# Substitutions in a minibinder against the p73 SAM domain

The target is the SAM domain of tumor protein p73 from Chlorocebus aethiops.

Target sequence: PPYHADPSLVSFLTGLGCPNCIEYFTSQGLQSIYHLQNLTIEDLGALKIPEQYRMTIWRGLQDLKQG

Starting minibinder sequence: NVILDIVRRKARAGPSLRLLRDYFDMVRNVFNYYLRKLRENQRQAAAAEAAGDEAEAARLRAEVRESRRILRQARDLLREIRRRIREKEARGES

In silico complex, binder last:
């Protein structure tokens, strides 16, 4: 079974309208929003995140770094 | 493994000590995941062998081999990141 997602990751992706993307991260061992902050758009592609969500997730990650 | 490739590149790009510690944690999570997977697949392969299901046993043994490869890559990367952390600490960098 894949890793569980921390509440911060669930809340983040759900708030972006992307709750269906959670398993793309947890299947690789990424459970926490902490682990995602330095990913590039190319990294999201390597993780096979569906194309329509990549920019949204990446922008959300940049916003977290500013907050 | 995709995460190991990403982290390997980032760890070699001269990141801060804080980022190196985050990368170490990420690789440790990958290592622990594949260790658990390997243990489970070994148990399942033994059960398949006992049941005479040769195709299932062969499939599971192939998964064990792949997990071992990934575990070696993760172990090597953990050692590399640990070394980079120690080097920055010795130089007083952050």

All structures and outcomes here are computed predictions that have not been tested experimentally.

## 1. Y23K

Carrying Y23K, the binder is predicted to bind worse than the starting design, our first template. The substitution trades an aromatic ring on binder helix 2 for a flexible, positively charged side chain. Neither sequence is placed reliably on the target, so contacts cannot explain the drop. Tyr23 stays.

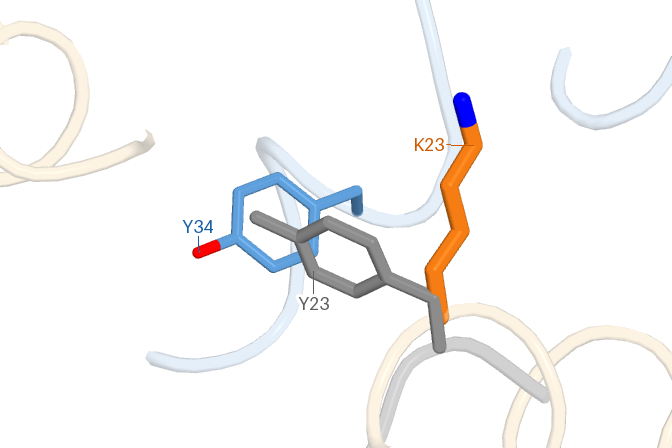
Y23K beside target Tyr34, with the old binder laid onto the new pose, the old side chain in gray, the new one in orange and the target residue in blue. Each close-up shows one of several predicted models, with close polar atoms joined by dashes; the text counts only contacts that most of the models share.

## 2. Q44E

The model suggests that Q44E leaves affinity for the target about where it was. Glutamate keeps the shape of glutamine while adding a negative charge farther along helix 2. The docking is uncertain both before and after, and the template is unchanged.

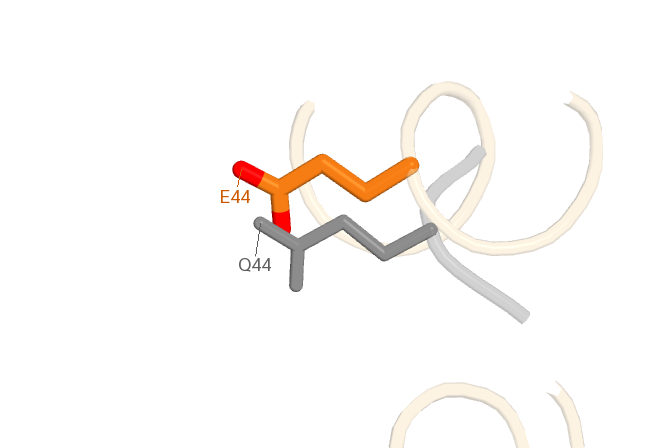
Q44E, with no target residue near enough to draw.

## 3. E40W

With E40W, predicted binding to the target moves sharply upward. The binder now settles into a well-defined position, with Trp40 on helix 2 lying against Pro1, Pro2 and Tyr3 in the target's N-terminal loop.

Proline and tyrosine rings are good partners for a broad, flat indole and offer little to a carboxylate. My reading is that the tryptophan anchors this part of the helix, though there is no trustworthy placement of Glu40 to compare it with. This variant becomes the template.

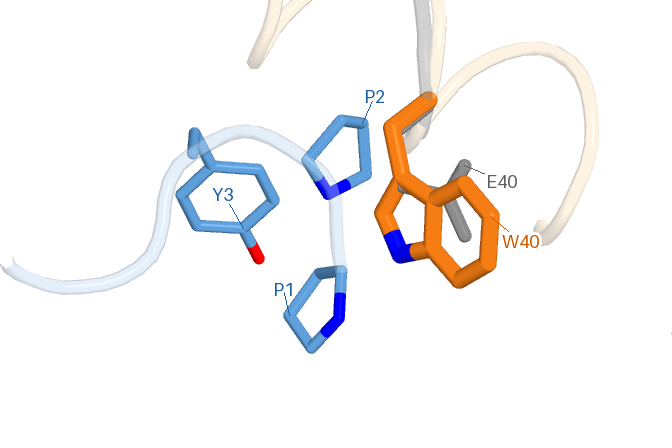
E40W with target Pro1, Pro2 and Tyr3, the old binder laid onto the new pose.

## 4. K37R

Carrying K37R, the binder is expected to bind much like the template. Lys37 on binder helix 2 rests against target Tyr3, and arginine does the same. Both offer an aliphatic stem and a positive tip, which probably makes them equivalent beside this ring. Lys37 is retained.

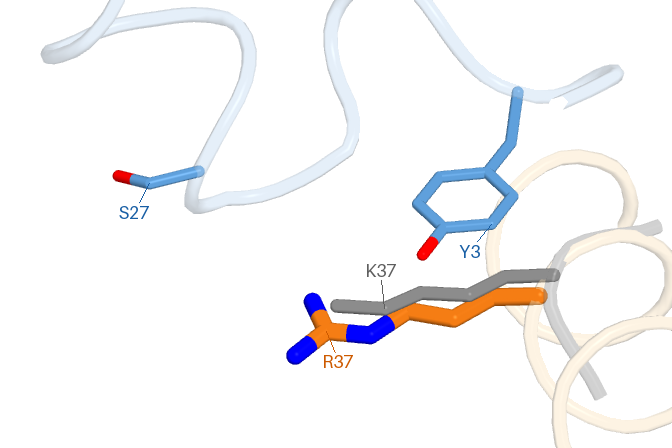
K37R with target Tyr3 and Ser27.

## 5. R36M

The model suggests that R36M leaves affinity essentially unchanged. Arg36 on binder helix 2 makes a hydrogen bond to the backbone of target Pro2, whereas methionine gives that up and leans on target Tyr3. Either the new contact offsets the lost one or neither contributes much. The template keeps Arg36.

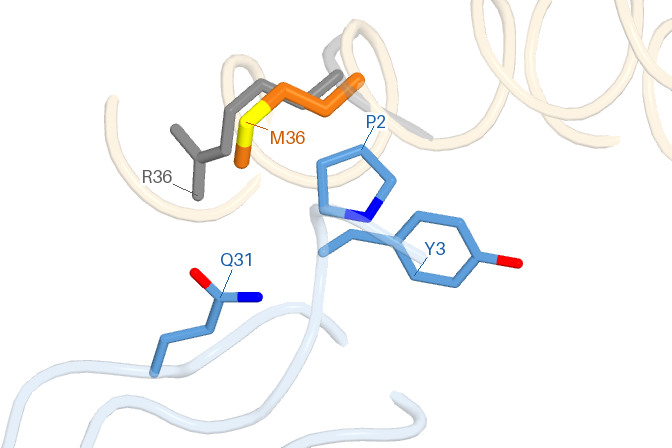
R36M with target Pro2, Tyr3 and Gln31.

## 6. Y33I

With Y33I, predicted binding heads steeply downward. Tyr33 on binder helix 2 fits against target Tyr3, Gly29 and Gln31 and forms a hydrogen bond to the backbone of target Thr26. With isoleucine there, the binder no longer has a dependable placement.

A shorter, branched side chain supplies neither the aromatic face nor the hydroxyl. Both go at once, so we cannot say which matters more, but Trp40 apparently cannot hold the arrangement without help from this position. Tyr33 stays.

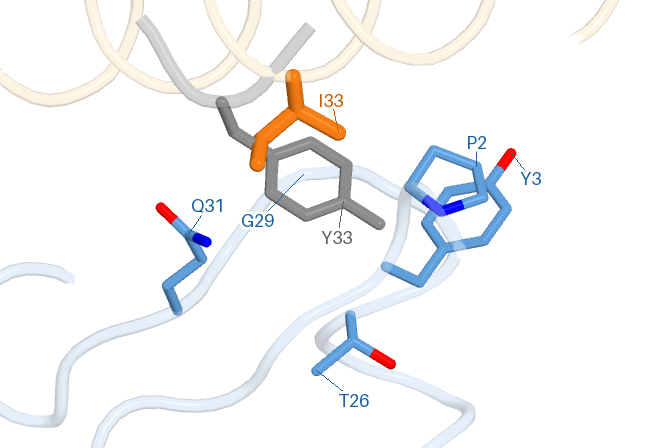
Y33I with target Pro2, Tyr3, Thr26, Gly29 and Gln31.

## 7. N29G

Carrying N29G, the binder is predicted to bind better than the template. Asn29 on binder helix 2 hydrogen-bonds to the backbone of target Gln31 and contacts target His35. The glycine loses those interactions and only grazes the target's own Gly29.

The contacts alone do not explain the gain, and glycine usually costs a helix some stability. Perhaps the helix passes so close to the target loop that a side chain crowds it, or the asparagine's hydrogen bond fails to repay the cost of shedding water. N29G joins E40W in the template.

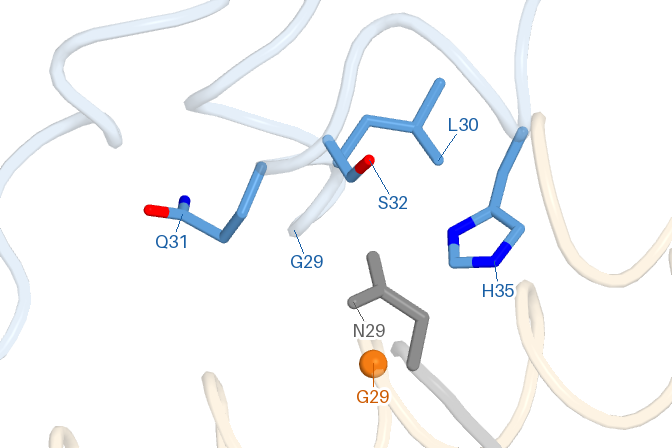
N29G with target Gly29, Leu30, Gln31, Ser32 and His35.

## 8. K37R

The model suggests that K37R, now made on the template containing N29G, leaves affinity about level. Either side chain again lies against target Tyr3, so the glycine two turns away seems to create no preference between them. Lys37 remains.

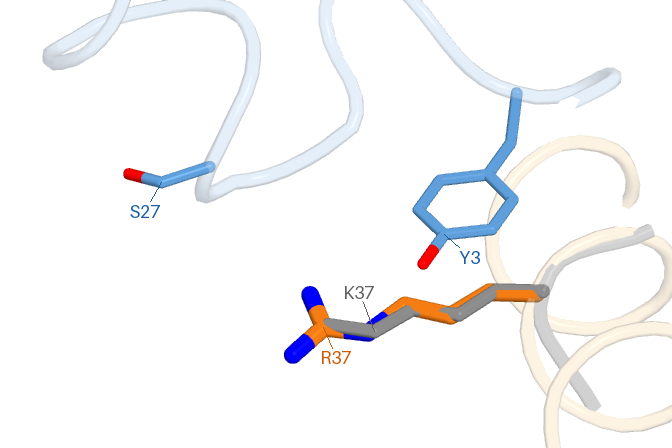
K37R with target Tyr3 and Ser27.

## 9. Q42E

With Q42E, predicted binding shows no real movement. Position 42 is on binder helix 2, but neither glutamine nor glutamate keeps up any contact with the target. The added charge presumably sits in solvent, and it is not carried forward.

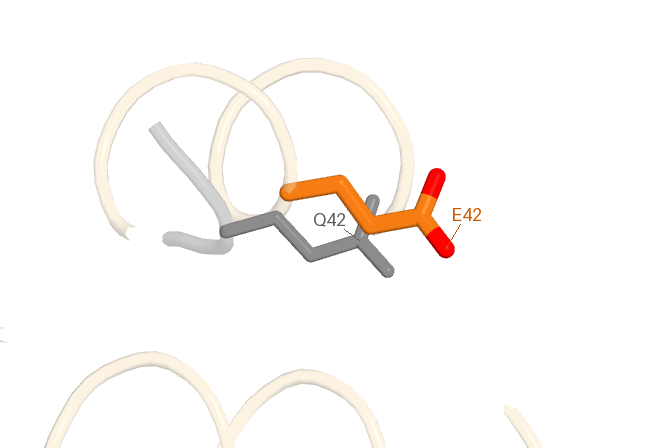
Q42E, with no target residue close enough to show.

## 10. M26V

Carrying M26V, the binder is predicted to bind far better than the template. Met26 on binder helix 2 contacts target Leu30 and His35, while valine keeps His35 and exchanges Leu30 for target Leu36. The effect also reaches binder helix 1, where Ile6 now meets target Leu39 and Leu47, and Val7 meets target Leu36.

I suspect the long methionine acts as a spacer, and the compact valine lets helix 1 settle onto the target's leucines. If so, much of the benefit comes from what the neighbours can now reach. M26V enters the template alongside N29G and E40W.

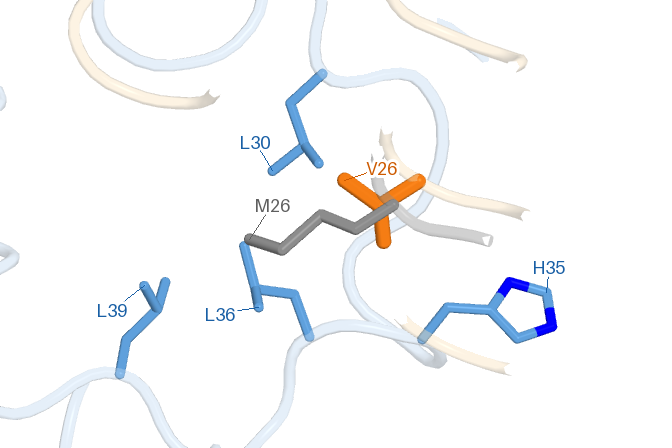
M26V with target Leu30, His35, Leu36 and Leu39.

## 11. K10E

The model suggests that K10E leaves affinity lower than before. Lys10 on binder helix 1 runs along target Leu36 and Asn38, hydrogen-bonds to the Asn38 backbone and forms a salt bridge with target Asp43. Glutamate manages only a glancing contact with Asn38.

The surrounding interface shifts too. Binder Ile3 and Ile6 leave target Leu47 and pick up target Leu36, which binder Val7 loses, while binder Tyr33 gains target Ser27. A carboxylate cannot donate a hydrogen bond to a backbone carbonyl and should repel Asp43, which plausibly displaces the helix. Lys10 is kept.

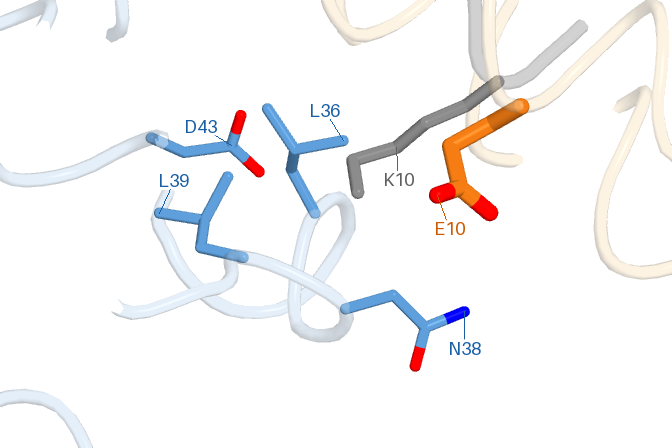
K10E with target Leu36, Asn38, Leu39 and Asp43.

## 12. V7T

With V7T, predicted binding moves downward. Val7 on binder helix 1 touches target Leu36, but threonine finds no lasting partner. Binder Ile6 also loses target Leu39 and Leu47, and binder Lys10 no longer lies snugly against target Asn38. A new hydrogen bond from binder Asp22 to Asn38 apparently does not compensate.

Threonine has nearly the shape of valine, with a hydroxyl in place of a methyl, so polarity beside a leucine is the likely problem. The template retains Val7.

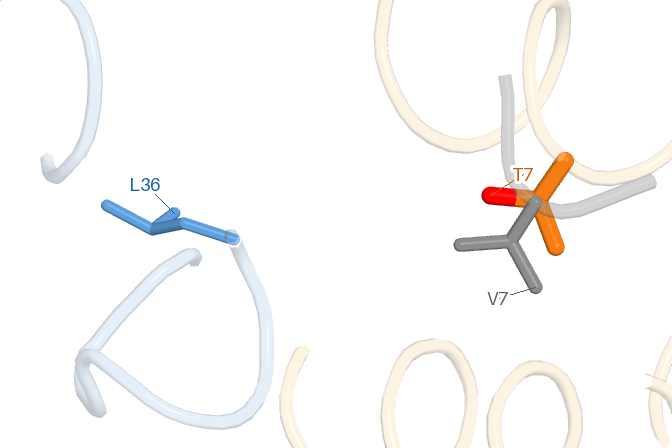
V7T with target Leu36.

## 13. A58E

Carrying A58E, the binder is expected to bind about as well as the template. Position 58 lies on binder helix 3, and neither residue engages the target consistently. That probably explains why a larger, charged side chain is tolerated. The template is unchanged.

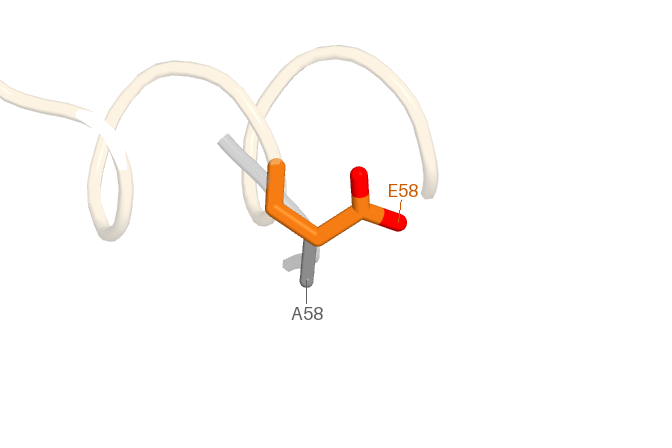
A58E, with no target residue within drawing distance.

## 14. I3H

The model suggests that I3H leaves affinity far lower than before. Ile3 on binder helix 1 nestles among target Gln28, Leu30 and Leu47. Histidine still contacts Gln28 and Leu30, and its backbone hydrogen-bonds to Gln28, but it misses Leu47. Binder Val2 comes away from target Gln28 and Leu47, and binder Ile6 from target Leu39, although binder Tyr34 gains target Gly29.

A flat, polar imidazole seems a poor match for this leucine-lined site, and the misfit probably loosens the start of the helix. Ile3 stays.

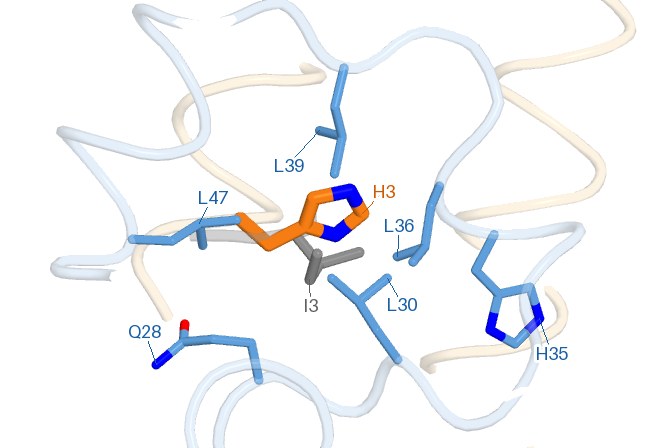
I3H with target Gln28, Leu30, His35, Leu36, Leu39 and Leu47.

## 15. R36K

With R36K, predicted binding holds roughly steady. Lysine keeps the positive charge on binder helix 2 but loses the hydrogen bond to the backbone of target Pro2, merely brushing that residue and target Tyr3. Since little replaces the bond here, it probably contributes little. Arg36 remains in the template.

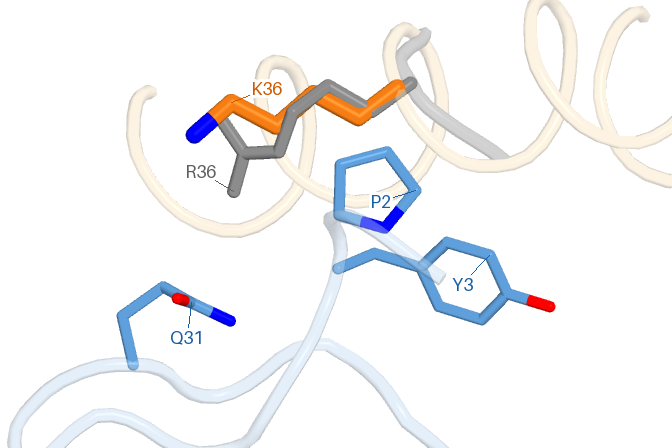
R36K with target Pro2, Tyr3 and Gln31.

## 16. D22T

Carrying D22T, the binder is predicted to bind worse than the template. Aspartate and threonine both contact target His35 from this position on binder helix 2, but in the variant, binder Asp25 loses its own contact with that histidine.

The aspartates may give the imidazole a favorable acidic environment, or the branched threonine may nudge the local geometry. The contacts do not distinguish these explanations. Asp22 is retained.

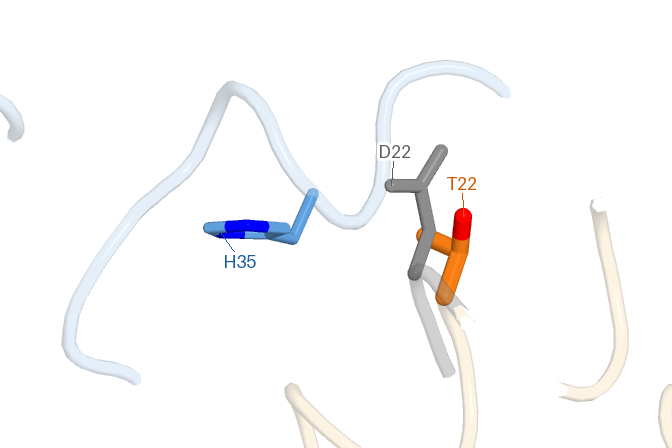
D22T with target His35.

## 17. R36V

The model suggests that R36V leaves affinity about where it was. Valine replaces the hydrogen bond to the target Pro2 backbone with nonpolar contacts to target Pro2 and Tyr3. Arginine, methionine, lysine and valine thus all fare similarly at this helix 2 position, as one might expect at the rim of an interface. The substitution is not carried forward.

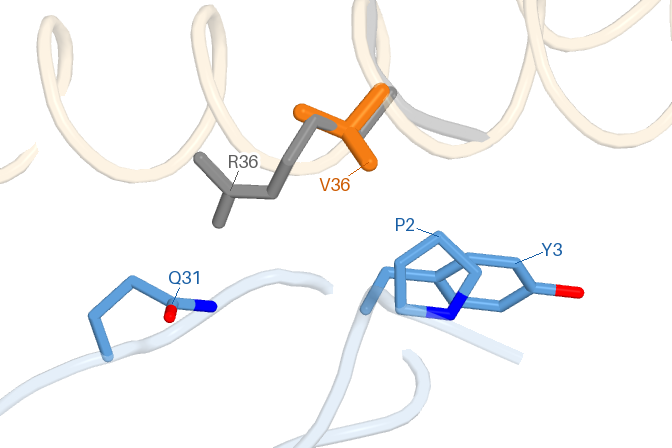
R36V with target Pro2, Tyr3 and Gln31.

## The best design

The best variant of the series is M26V+N29G+E40W. It is predicted to bind far better than the starting design, and its interface is modelled with confidence.

Final sequence: NVILDIVRRKARAGPSLRLLRDYFDVVRGVFNYYLRKLRWNQRQAAAAEAAGDEAEAARLRAEVRESRRILRQARDLLREIRRRIREKEARGES

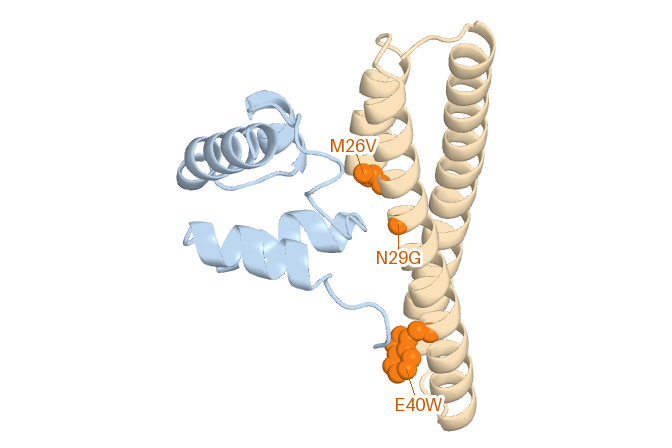
The whole final complex, with the target in pale blue, the binder in pale orange and the side chains that differ from the start as orange spheres.

## What this target wants from a binder

On binder helix 1, the predictions favor aliphatic side chains, with Ile3, Ile6 and Val7 covering target Leu30, Leu36, Leu39 and Leu47 between them. Beside that patch they favor the long, positive Lys10, which pairs with target Asp43. Binder Arg9 also forms a salt bridge there, though neither it nor Ile6 is tested by substitution.

On helix 2, the preferred size depends on position. A compact valine at 26 and glycine at 29 suit the target loop running from Gly29 through Leu36. Farther along, the large aromatics Tyr33 and Trp40 appear to anchor the binder around target Tyr3. Binder Asp22 is preferred to threonine beside target His35. Binder Tyr23, preferred to lysine in the starting design, contacts target Leu36 and hydrogen-bonds to target Asn38 in the final complex.

Binder positions 36, 37, 42, 44 and 58 tolerate the substitutions tried without predicted benefit. The predictions argue against polar replacements at 3 and 7, a negative charge at 10, loss of the aromatic residues at 23, 33 or 40, and a return to the larger side chains at 26 and 29.